# Substitutions in a nanobody against a Burkholderia integron cassette protein

The target is the integron cassette protein domain-containing protein from the Burkholderia cepacia complex.

Target sequence: MREMSMPTIELQIFSPRWGHDDTYEIELERDHMEITRGANTARADWQDNADPAWSGWTVEGMMGNDSIHPPAVTQRMFQRVWTAWRGGEVDDAQAEAELQALADWINAVTRAKPRTDFWRAYF

Starting nanobody, numbered sequentially along the chain: QLQLVESGGGLVQAGGSLRLSCTASGSQMHNGWFRQGPGKEREFVAVIMTGPSGEYYVDSVKGRFTISRDNAKNTLYLQMNSLKSEDTAVYYCAARDSRMEDKKYWGKGTRVTVSS

Co-folded model of the target and the binder:
Amino acid sequence: MREMSMPTIELQIFSPRWGHDDTYEIELERDHMEITRGANTARADWQDNADPAWSGWTVEGMMGNDSIHPPAVTQRMFQRVWTAWRGGEVDDAQAEAELQALADWINAVTRAKPRTDFWRAYF
Amino acid sequence: QLQLVESGGGLVQAGGSLRLSCTASGSQMHNGWFRQGPGKEREFVAVIMTGPSGEYYVDSVKGRFTISRDNAKNTLYLQMNSLKSEDTAVYYCAARDSRMEDKKYWGKGTRVTVSS
Repeated sequence: MREMSMPTIELQIFSPRWGHDDTYEIELERDHMEITRGANTARADWQDNADPAWSGWTVEGMMGNDSIHPPAVTQRMFQRVWTAWRGGEVDDAQAEAELQALADWINAVTRAKPRTDFWRAYF
Repeated sequence: QLQLVESGGGLVQAGGSLRLSCTASGSQMHNGWFRQGPGKEREFVAVIMTGPSGEYYVDSVKGRFTISRDNAKNTLYLQMNSLKSEDTAVYYCAARDSRMEDKKYWGKGTRVTVSS
């Protein structure tokens, strides 16, 4: 009998350093969440009476300094969707839609940076 | 076409409060506040997501600023309490659509000056 599980969610997040989108793979499980870009994975483990324990790569390490949003805010965004899904506040489709909305927001603010900042960052 | 109009800025003493408003024309969606202080680059302040994940704030304004949205009025708000001189900036409302061109993504801004 096959257990129901949430599929891996793919997000396209723009990298102004490289001028293209990078694929971020998000896995939501009841005991952990993983965020993977290429070979780099950030993992959060659930804790009943404490904030989730983060290990592996950091969201800052994955995204770098290329965005006007703080990496700690981005990590909190992903974590909140995961914990809302885990707690039953949202179902699988709602969690995926919220993650996509976060990616859309991150991309909008990153692409809206002045061209001089983008130009300076790469030349 | 999207037009974002910010209002509610002004001169206020440190410790005071202001409420910023942003109204979008038509059915456009907008959900974030950014600010640009003197001689600084534009920075993130707050965003409100439409789902249950709620609001996010830059650490420097947490506990002092509250973002909210009135969907019936297509208006985004930023309640700013316990204002500090470092909050002095032009505040911009931001569109949600990631495909907006730069000139369409931002409103024209509303100036907030916090005097000590």

All structures and binding outcomes here are computed predictions, with no measurements behind them.

## K104L

The first candidate replaces K104, late in the binder's CDR3, with leucine. The starting design cannot be placed reliably on the target, so the lysine has no contacts to describe. The predicted effect is strongly positive, and this candidate becomes the running best.

L104 lies against target W105, A108, V109 and A112, a nonpolar strip along one helix face and just beyond its end. Leucine probably suits this surface because it can be buried without the cost of stripping water from a charge.

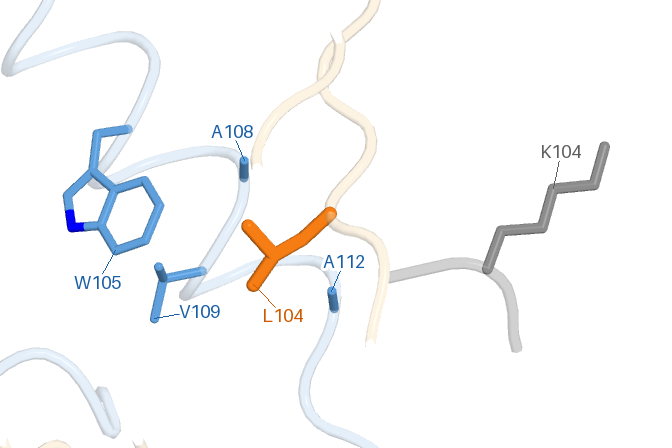
K104L beside target W105, A108, V109 and A112 (blue), with the old side chain gray, the new one orange and the old binder laid onto the new pose. The close-ups each come from a single predicted structure, whose polar contacts are dashed; the text counts only contacts that most of the models share.

## A94G

Binder A94, at the base of CDR3, only grazes target W105. Trimming it to glycine is predicted to be harmless but no improvement, so alanine stays.

G94 remains marginal to the contact, which may be why the methyl is not missed. Elsewhere, binder V90 meets target F123 and binder R111 hydrogen-bonds to the backbone of target Y122, without evident benefit.

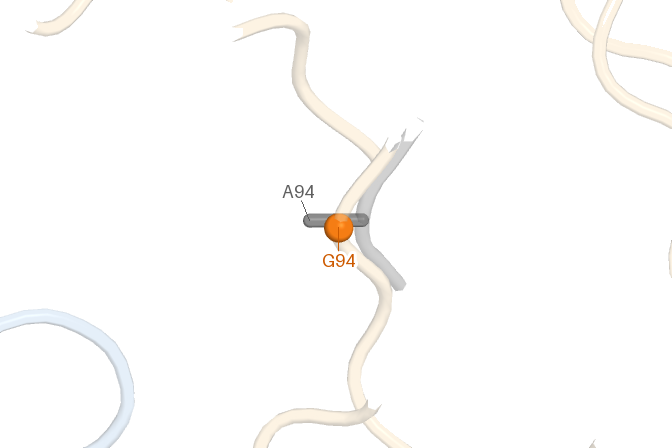
A94G, with no target residue near enough to be drawn.

## G51S

In the binder's CDR2, G51 brushes target E98 and is changed to serine. The candidate comes out behind in the prediction.

S51 makes no better contact. Binder S53 loses its hydrogen bond to target E98, binder M49 trades target A101 for M77, and binder R42 leaves target P114. The loop may need glycine's backbone freedom to position its neighbors.

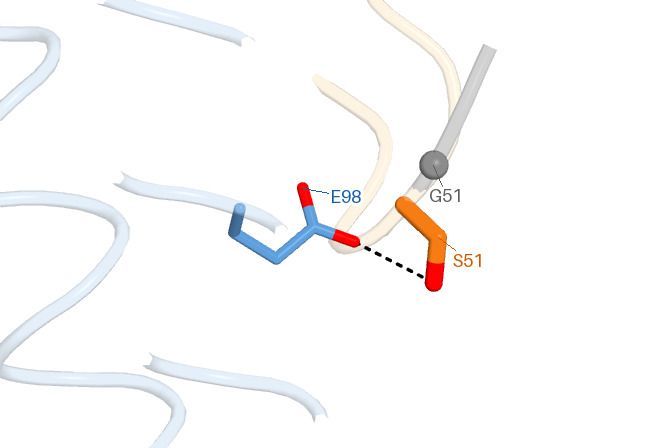
G51S next to target E98.

## L104V

Valine replaces binder L104, which covers target W105, A108, V109 and A112. This substitution is expected to hurt, and leucine is retained.

V104 keeps the rest of the strip but no longer reaches W105, while binder S53 gains packing against target E98. Being nonpolar is apparently not enough here: the side chain also needs the length to meet the tryptophan.

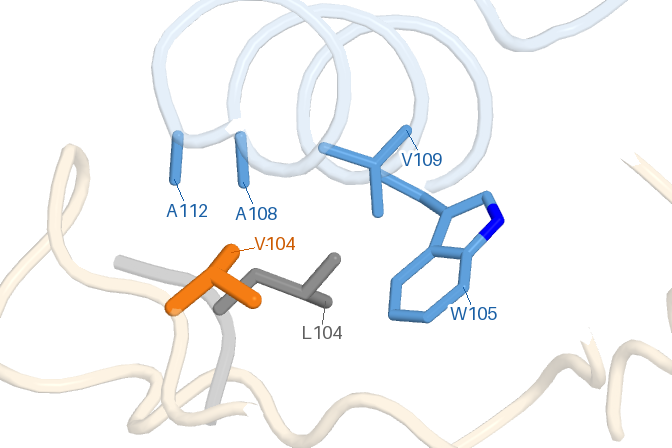
L104V with target W105, A108, V109 and A112.

## N31D

Binder N31, in CDR1, makes glancing contact with target W105 and becomes aspartate. The predicted effect is neutral, and the substitution is not kept.

D31 skims the tryptophan just as lightly, and binder R42 loses target P114. A similarly shaped side chain with so little contact can probably keep its new charge in water.

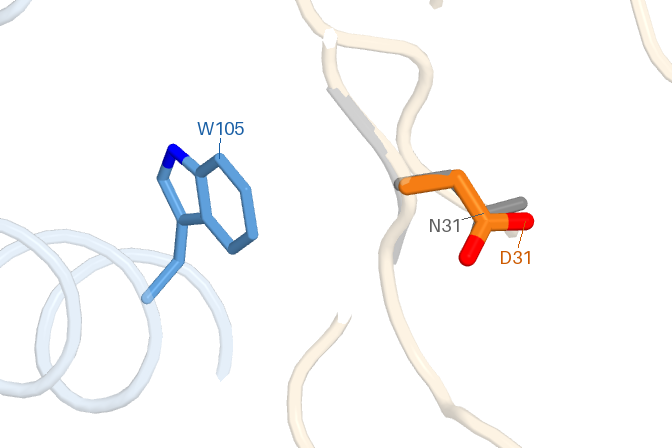
N31D near target W105.

## A94L

This candidate puts leucine at binder A94, which is only just within reach of target W105. It is predicted to destabilize the complex and is set aside.

L94 does pack against target W105 and V109, but the binder moves. Its R96 loses both packing and a salt bridge with target D104, and its R42 parts from target P114. Since glycine is tolerated here, the likely problem is bulk that displaces other contacts.

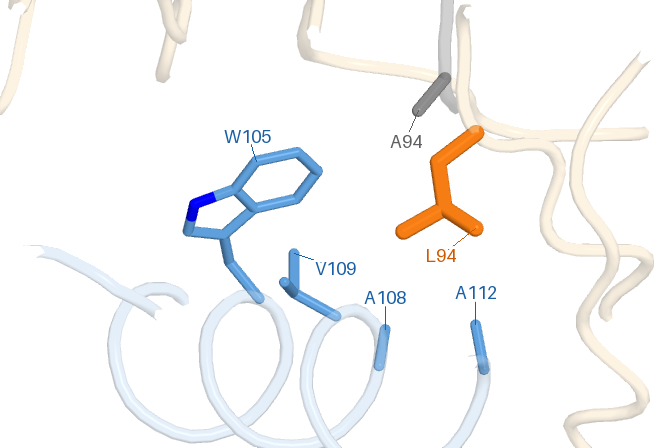
A94L with target W105, A108, V109 and A112.

## V47W

Binder V47, on the strand entering CDR2, rests against target W105. With tryptophan in its place, the candidate comes out far behind in the prediction.

W47 still touches W105, but the pose changes: binder H30 loses W105, and binder F34 loses target W105 and V109. A new contact between binder P52 and target A84 does not compensate. The large ring seems to push its own neighbors off the helix.

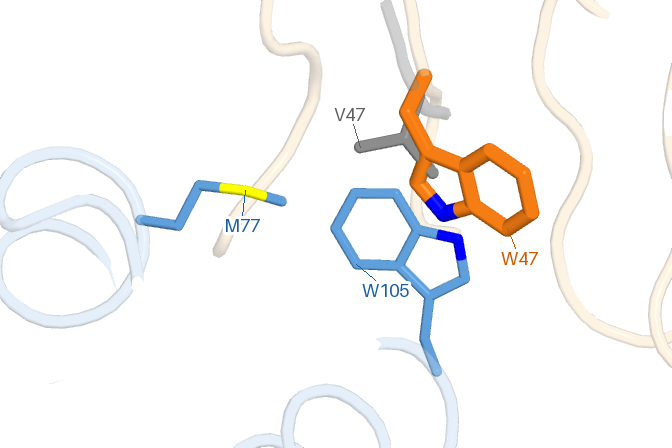
V47W beside target M77 and W105.

## G32L

Leucine is introduced at binder G32, just after CDR1, where glycine scarcely meets target W105. The substitution is predicted to be very harmful, so glycine stays.

L32 reaches target W105 and V109, while binder H30 and F34 lose W105 and binder Y57 loses its backbone hydrogen bond to target R76. There are gains too, from binder M49, P52 and S53 to target M77, A84 and E98 respectively. Glycine probably leaves the room that the target's tryptophan needs to settle among the binder's rings.

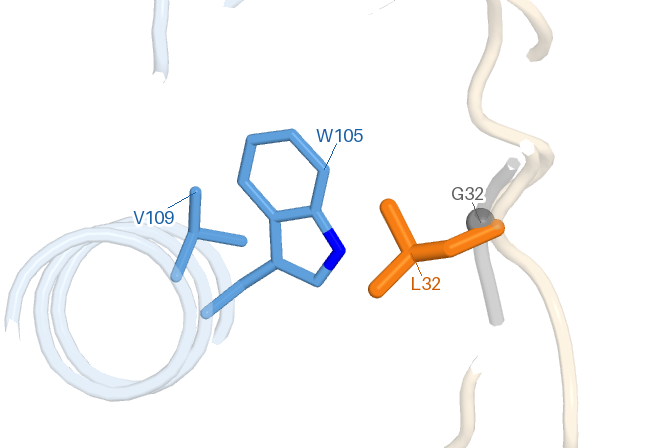
G32L with target W105 and V109.

## M49I

Binder M49, in CDR2, lies on target A101 and L102 and is exchanged for isoleucine. The predicted effect is strongly negative, and methionine remains.

The binder shifts so that I49 meets target Y122 instead, while binder P52 loses target E98 and binder R42 loses target P114. Isoleucine is branched and less flexible than methionine, but the contacts do not explain so large a rearrangement.

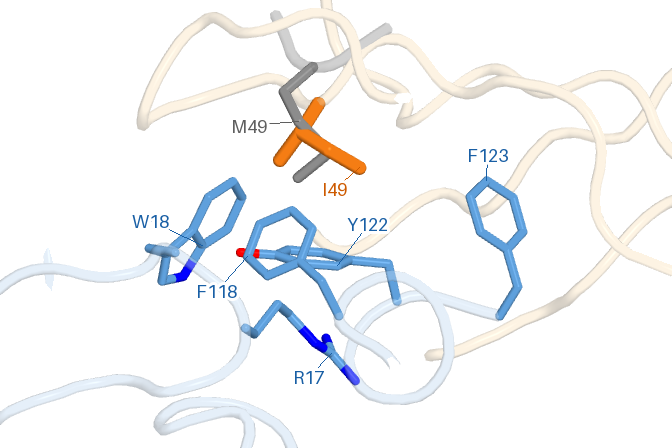
M49I with target R17, W18, F118, Y122 and F123, the old binder laid onto the new pose.

## G54E

Glutamate replaces binder G54, a CDR2 residue at the fringe of target R80. This is expected to hurt badly and is not carried forward.

The candidate has no dependable pose, so no new contacts can be assigned. Although an acid beside an arginine looks attractive, the turn may require a backbone shape or a close approach that favors glycine.

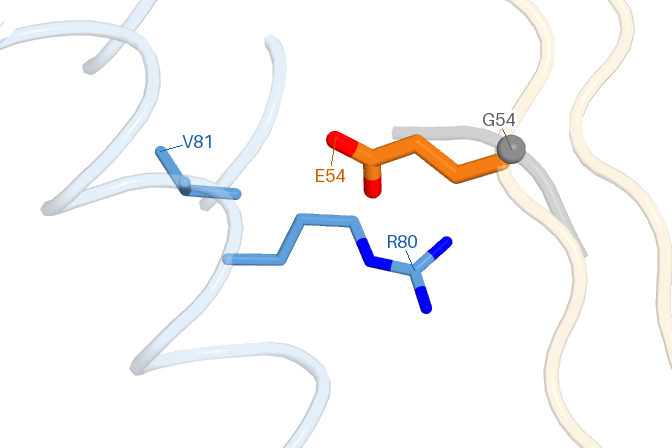
G54E laid onto the earlier design's pose, near target R80 and V81.

## S53G

Binder S53 hydrogen-bonds to target E98 and makes a backbone hydrogen bond with target R80. Changed to glycine, it gives a candidate that comes out level in the prediction, leaving the running best unchanged.

G53 makes neither bond and only grazes R80. These bonds may be worth little overall, as is common where water can take their place.

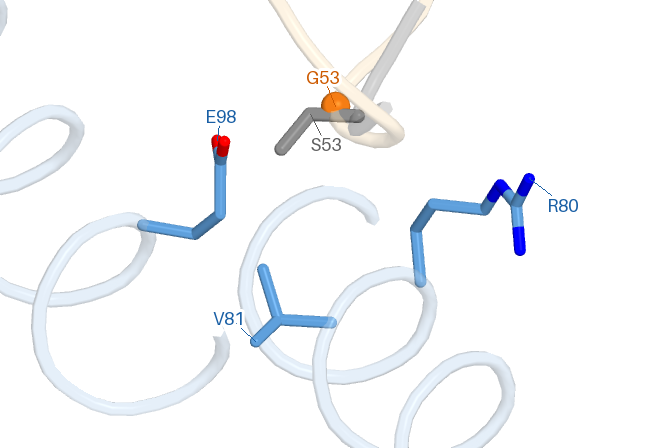
S53G with target R80, V81 and E98.

## E55H

Further along CDR2, binder E55 has a backbone hydrogen bond with target R80. Histidine here is predicted to destabilize the complex severely, and glutamate is kept.

The binder can no longer be placed with confidence. A backbone bond alone does not explain this sensitivity to the side chain, though the negative charge may complement target R80 and nearby R76.

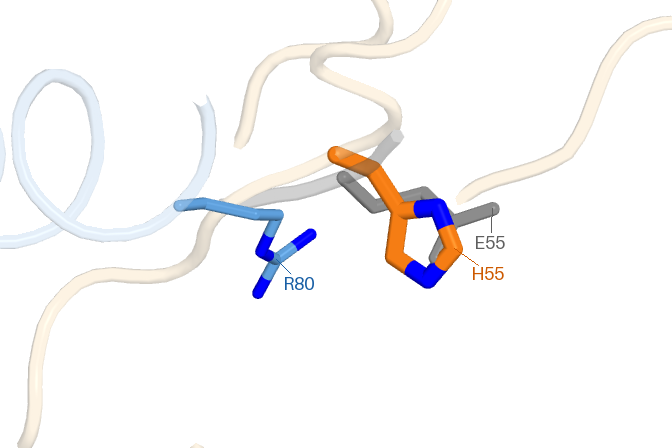
E55H laid onto the earlier design's pose, beside target R80.

## R96Y

Binder R96, in CDR3, lies across target D104, W105 and A108 and forms a salt bridge with D104. Its replacement by tyrosine is predicted to be helpful, making K104L+R96Y the running best.

Y96 covers the same residues without the salt bridge, and binder Y56 loses contact with target R76. A rigid aromatic ring may fit this helix face better than a flexible charged chain, while an exposed salt bridge often contributes little.

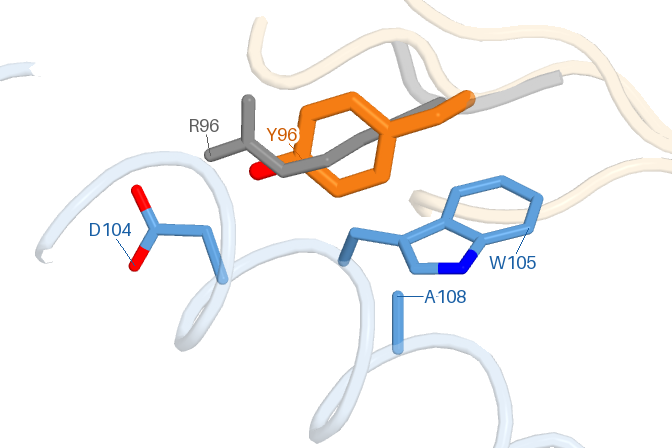
R96Y against target D104, W105 and A108.

## L104Q

In the new running best, binder L104 touches target W105, A108 and V109. The candidate with glutamine there comes out far behind in the prediction.

Q104 contacts only target A108 and A112, and the pose moves. Binder F44 loses target H69, and binder Y57 loses its backbone hydrogen bond to target R76, although binder Y56 regains that arginine. Glutamine has the length that valine lacks, but its polar amide is probably a poor match for this strip.

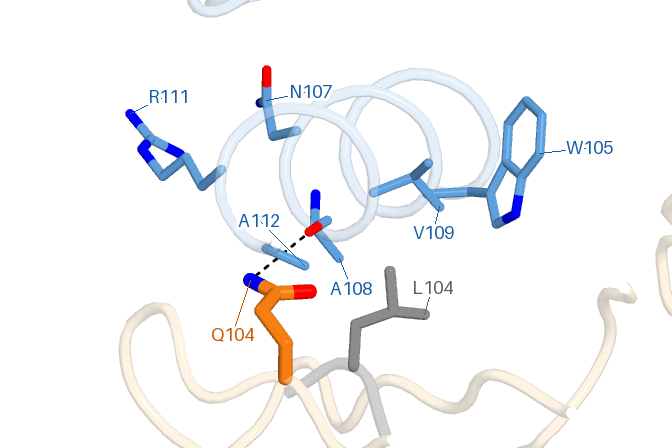
L104Q with target W105, N107, A108, V109, R111 and A112.

## M49I on K104L+R96Y

Binder M49 now rests on target L102 and W105, and isoleucine again takes its place. The predicted effect is neutral, so methionine stays.

I49 keeps those contacts and adds target M77, while binder Y56 loses target V73. Only R96Y separates this candidate from the earlier M49I one. The tyrosine may steady the pose enough to accommodate isoleucine, a reminder that a substitution's effect can depend on its background.

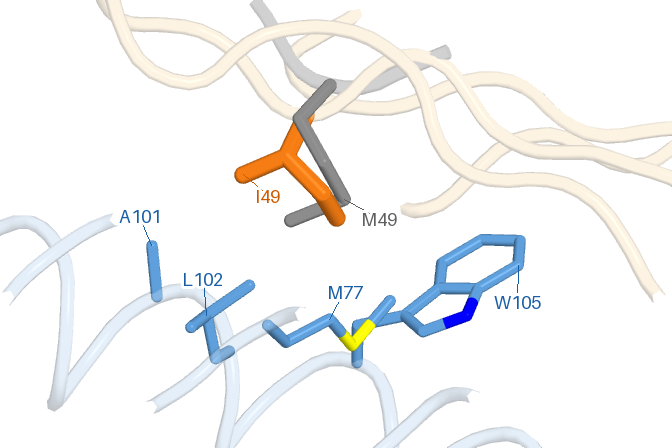
M49I among target M77, A101, L102 and W105.

## H30R

Binder H30, in CDR1, leans on target W105 and is changed to arginine. The substitution is predicted to be harmful and is dropped.

R30 keeps W105 and also reaches target A101, so lost contacts do not account for the result. Confining a long, charged side chain against nonpolar surface may cost more than the added packing returns.

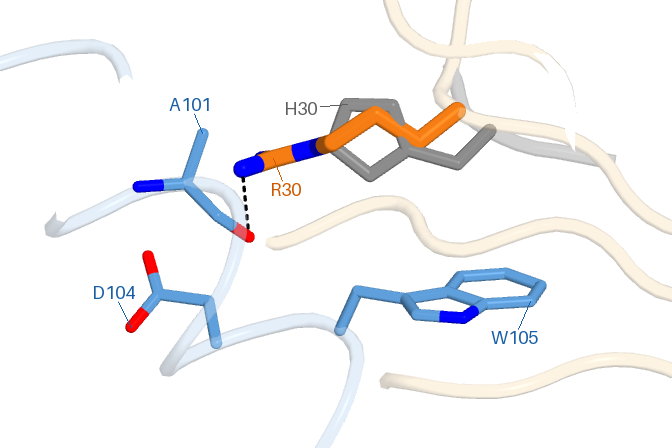
H30R with target A101, D104 and W105.

## H30S

Serine replaces the same binder histidine, H30, against target W105. This candidate comes out about even in the prediction, and the running best keeps histidine.

S30 still touches the tryptophan, and binder Y56 picks up target R76. The ring therefore seems dispensable, which suggests that arginine's difficulty lies in its length or charge.

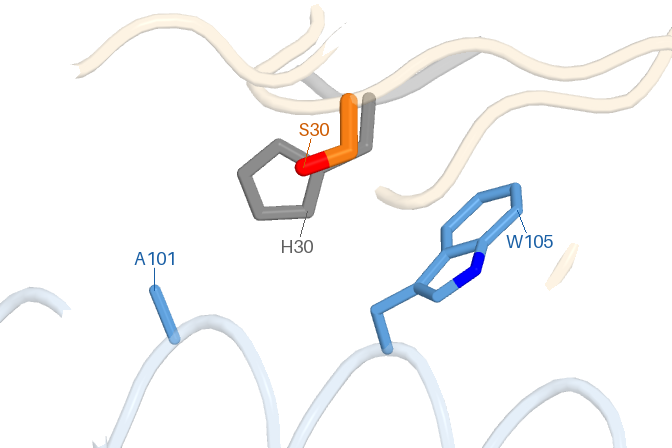
H30S beside target A101 and W105.

## The overall best: K104L+R96Y

The best design carries K104L+R96Y. It comes out far ahead of the start in the prediction, and its interface is modelled with confidence.

Final sequence: QLQLVESGGGLVQAGGSLRLSCTASGSQMHNGWFRQGPGKEREFVAVIMTGPSGEYYVDSVKGRFTISRDNAKNTLYLQMNSLKSEDTAVYYCAAYDSRMEDKLYWGKGTRVTVSS

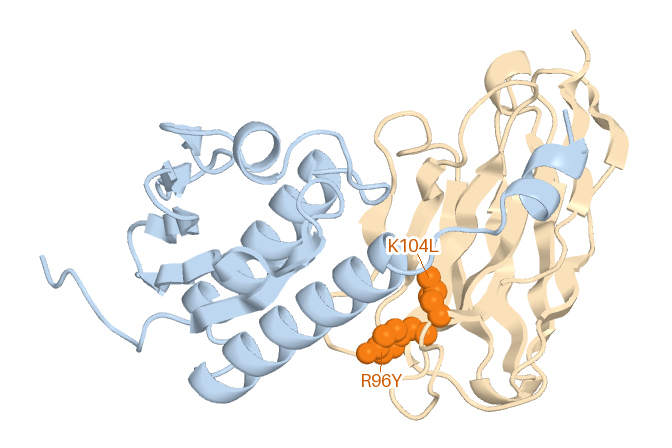
The whole final complex, with the target pale blue, the binder pale orange and the K104L+R96Y side chains as orange spheres.

## What this target wants from a binder

The predictions favor a close, largely nonpolar fit around target W105, supplied by binder H30, F34, V47, M49, Y96 and L104. The clearest preference is at binder position 104, where leucine spans target W105, A108 and V109 and is favored over shorter, polar or charged alternatives. Binder position 96 does better with tyrosine than arginine, even at the price of a salt bridge. Binder position 30 accepts histidine or serine, and methionine is the safer choice at 49.

A second patch joins the binder's CDR2 region to target V73, R76, M77 and R80, through Y56 packing, backbone hydrogen bonds at S53, E55 and Y57, and a D59 salt bridge. Beside it, binder F44 covers target H69, P70 and V73, and binder P52 meets target V90 and E98. Many of these binder positions are untested, but the predictions favor keeping glycine at 51 and 54 and glutamate at 55, while the serine at 53 is dispensable.

The predictions argue against arginine at binder position 30 and against bulk at binder positions 32, 47 and 94. Large side chains at those three sites touch target W105 but cost their neighbors contacts, so the favored binder keeps them small and leaves the tryptophan room.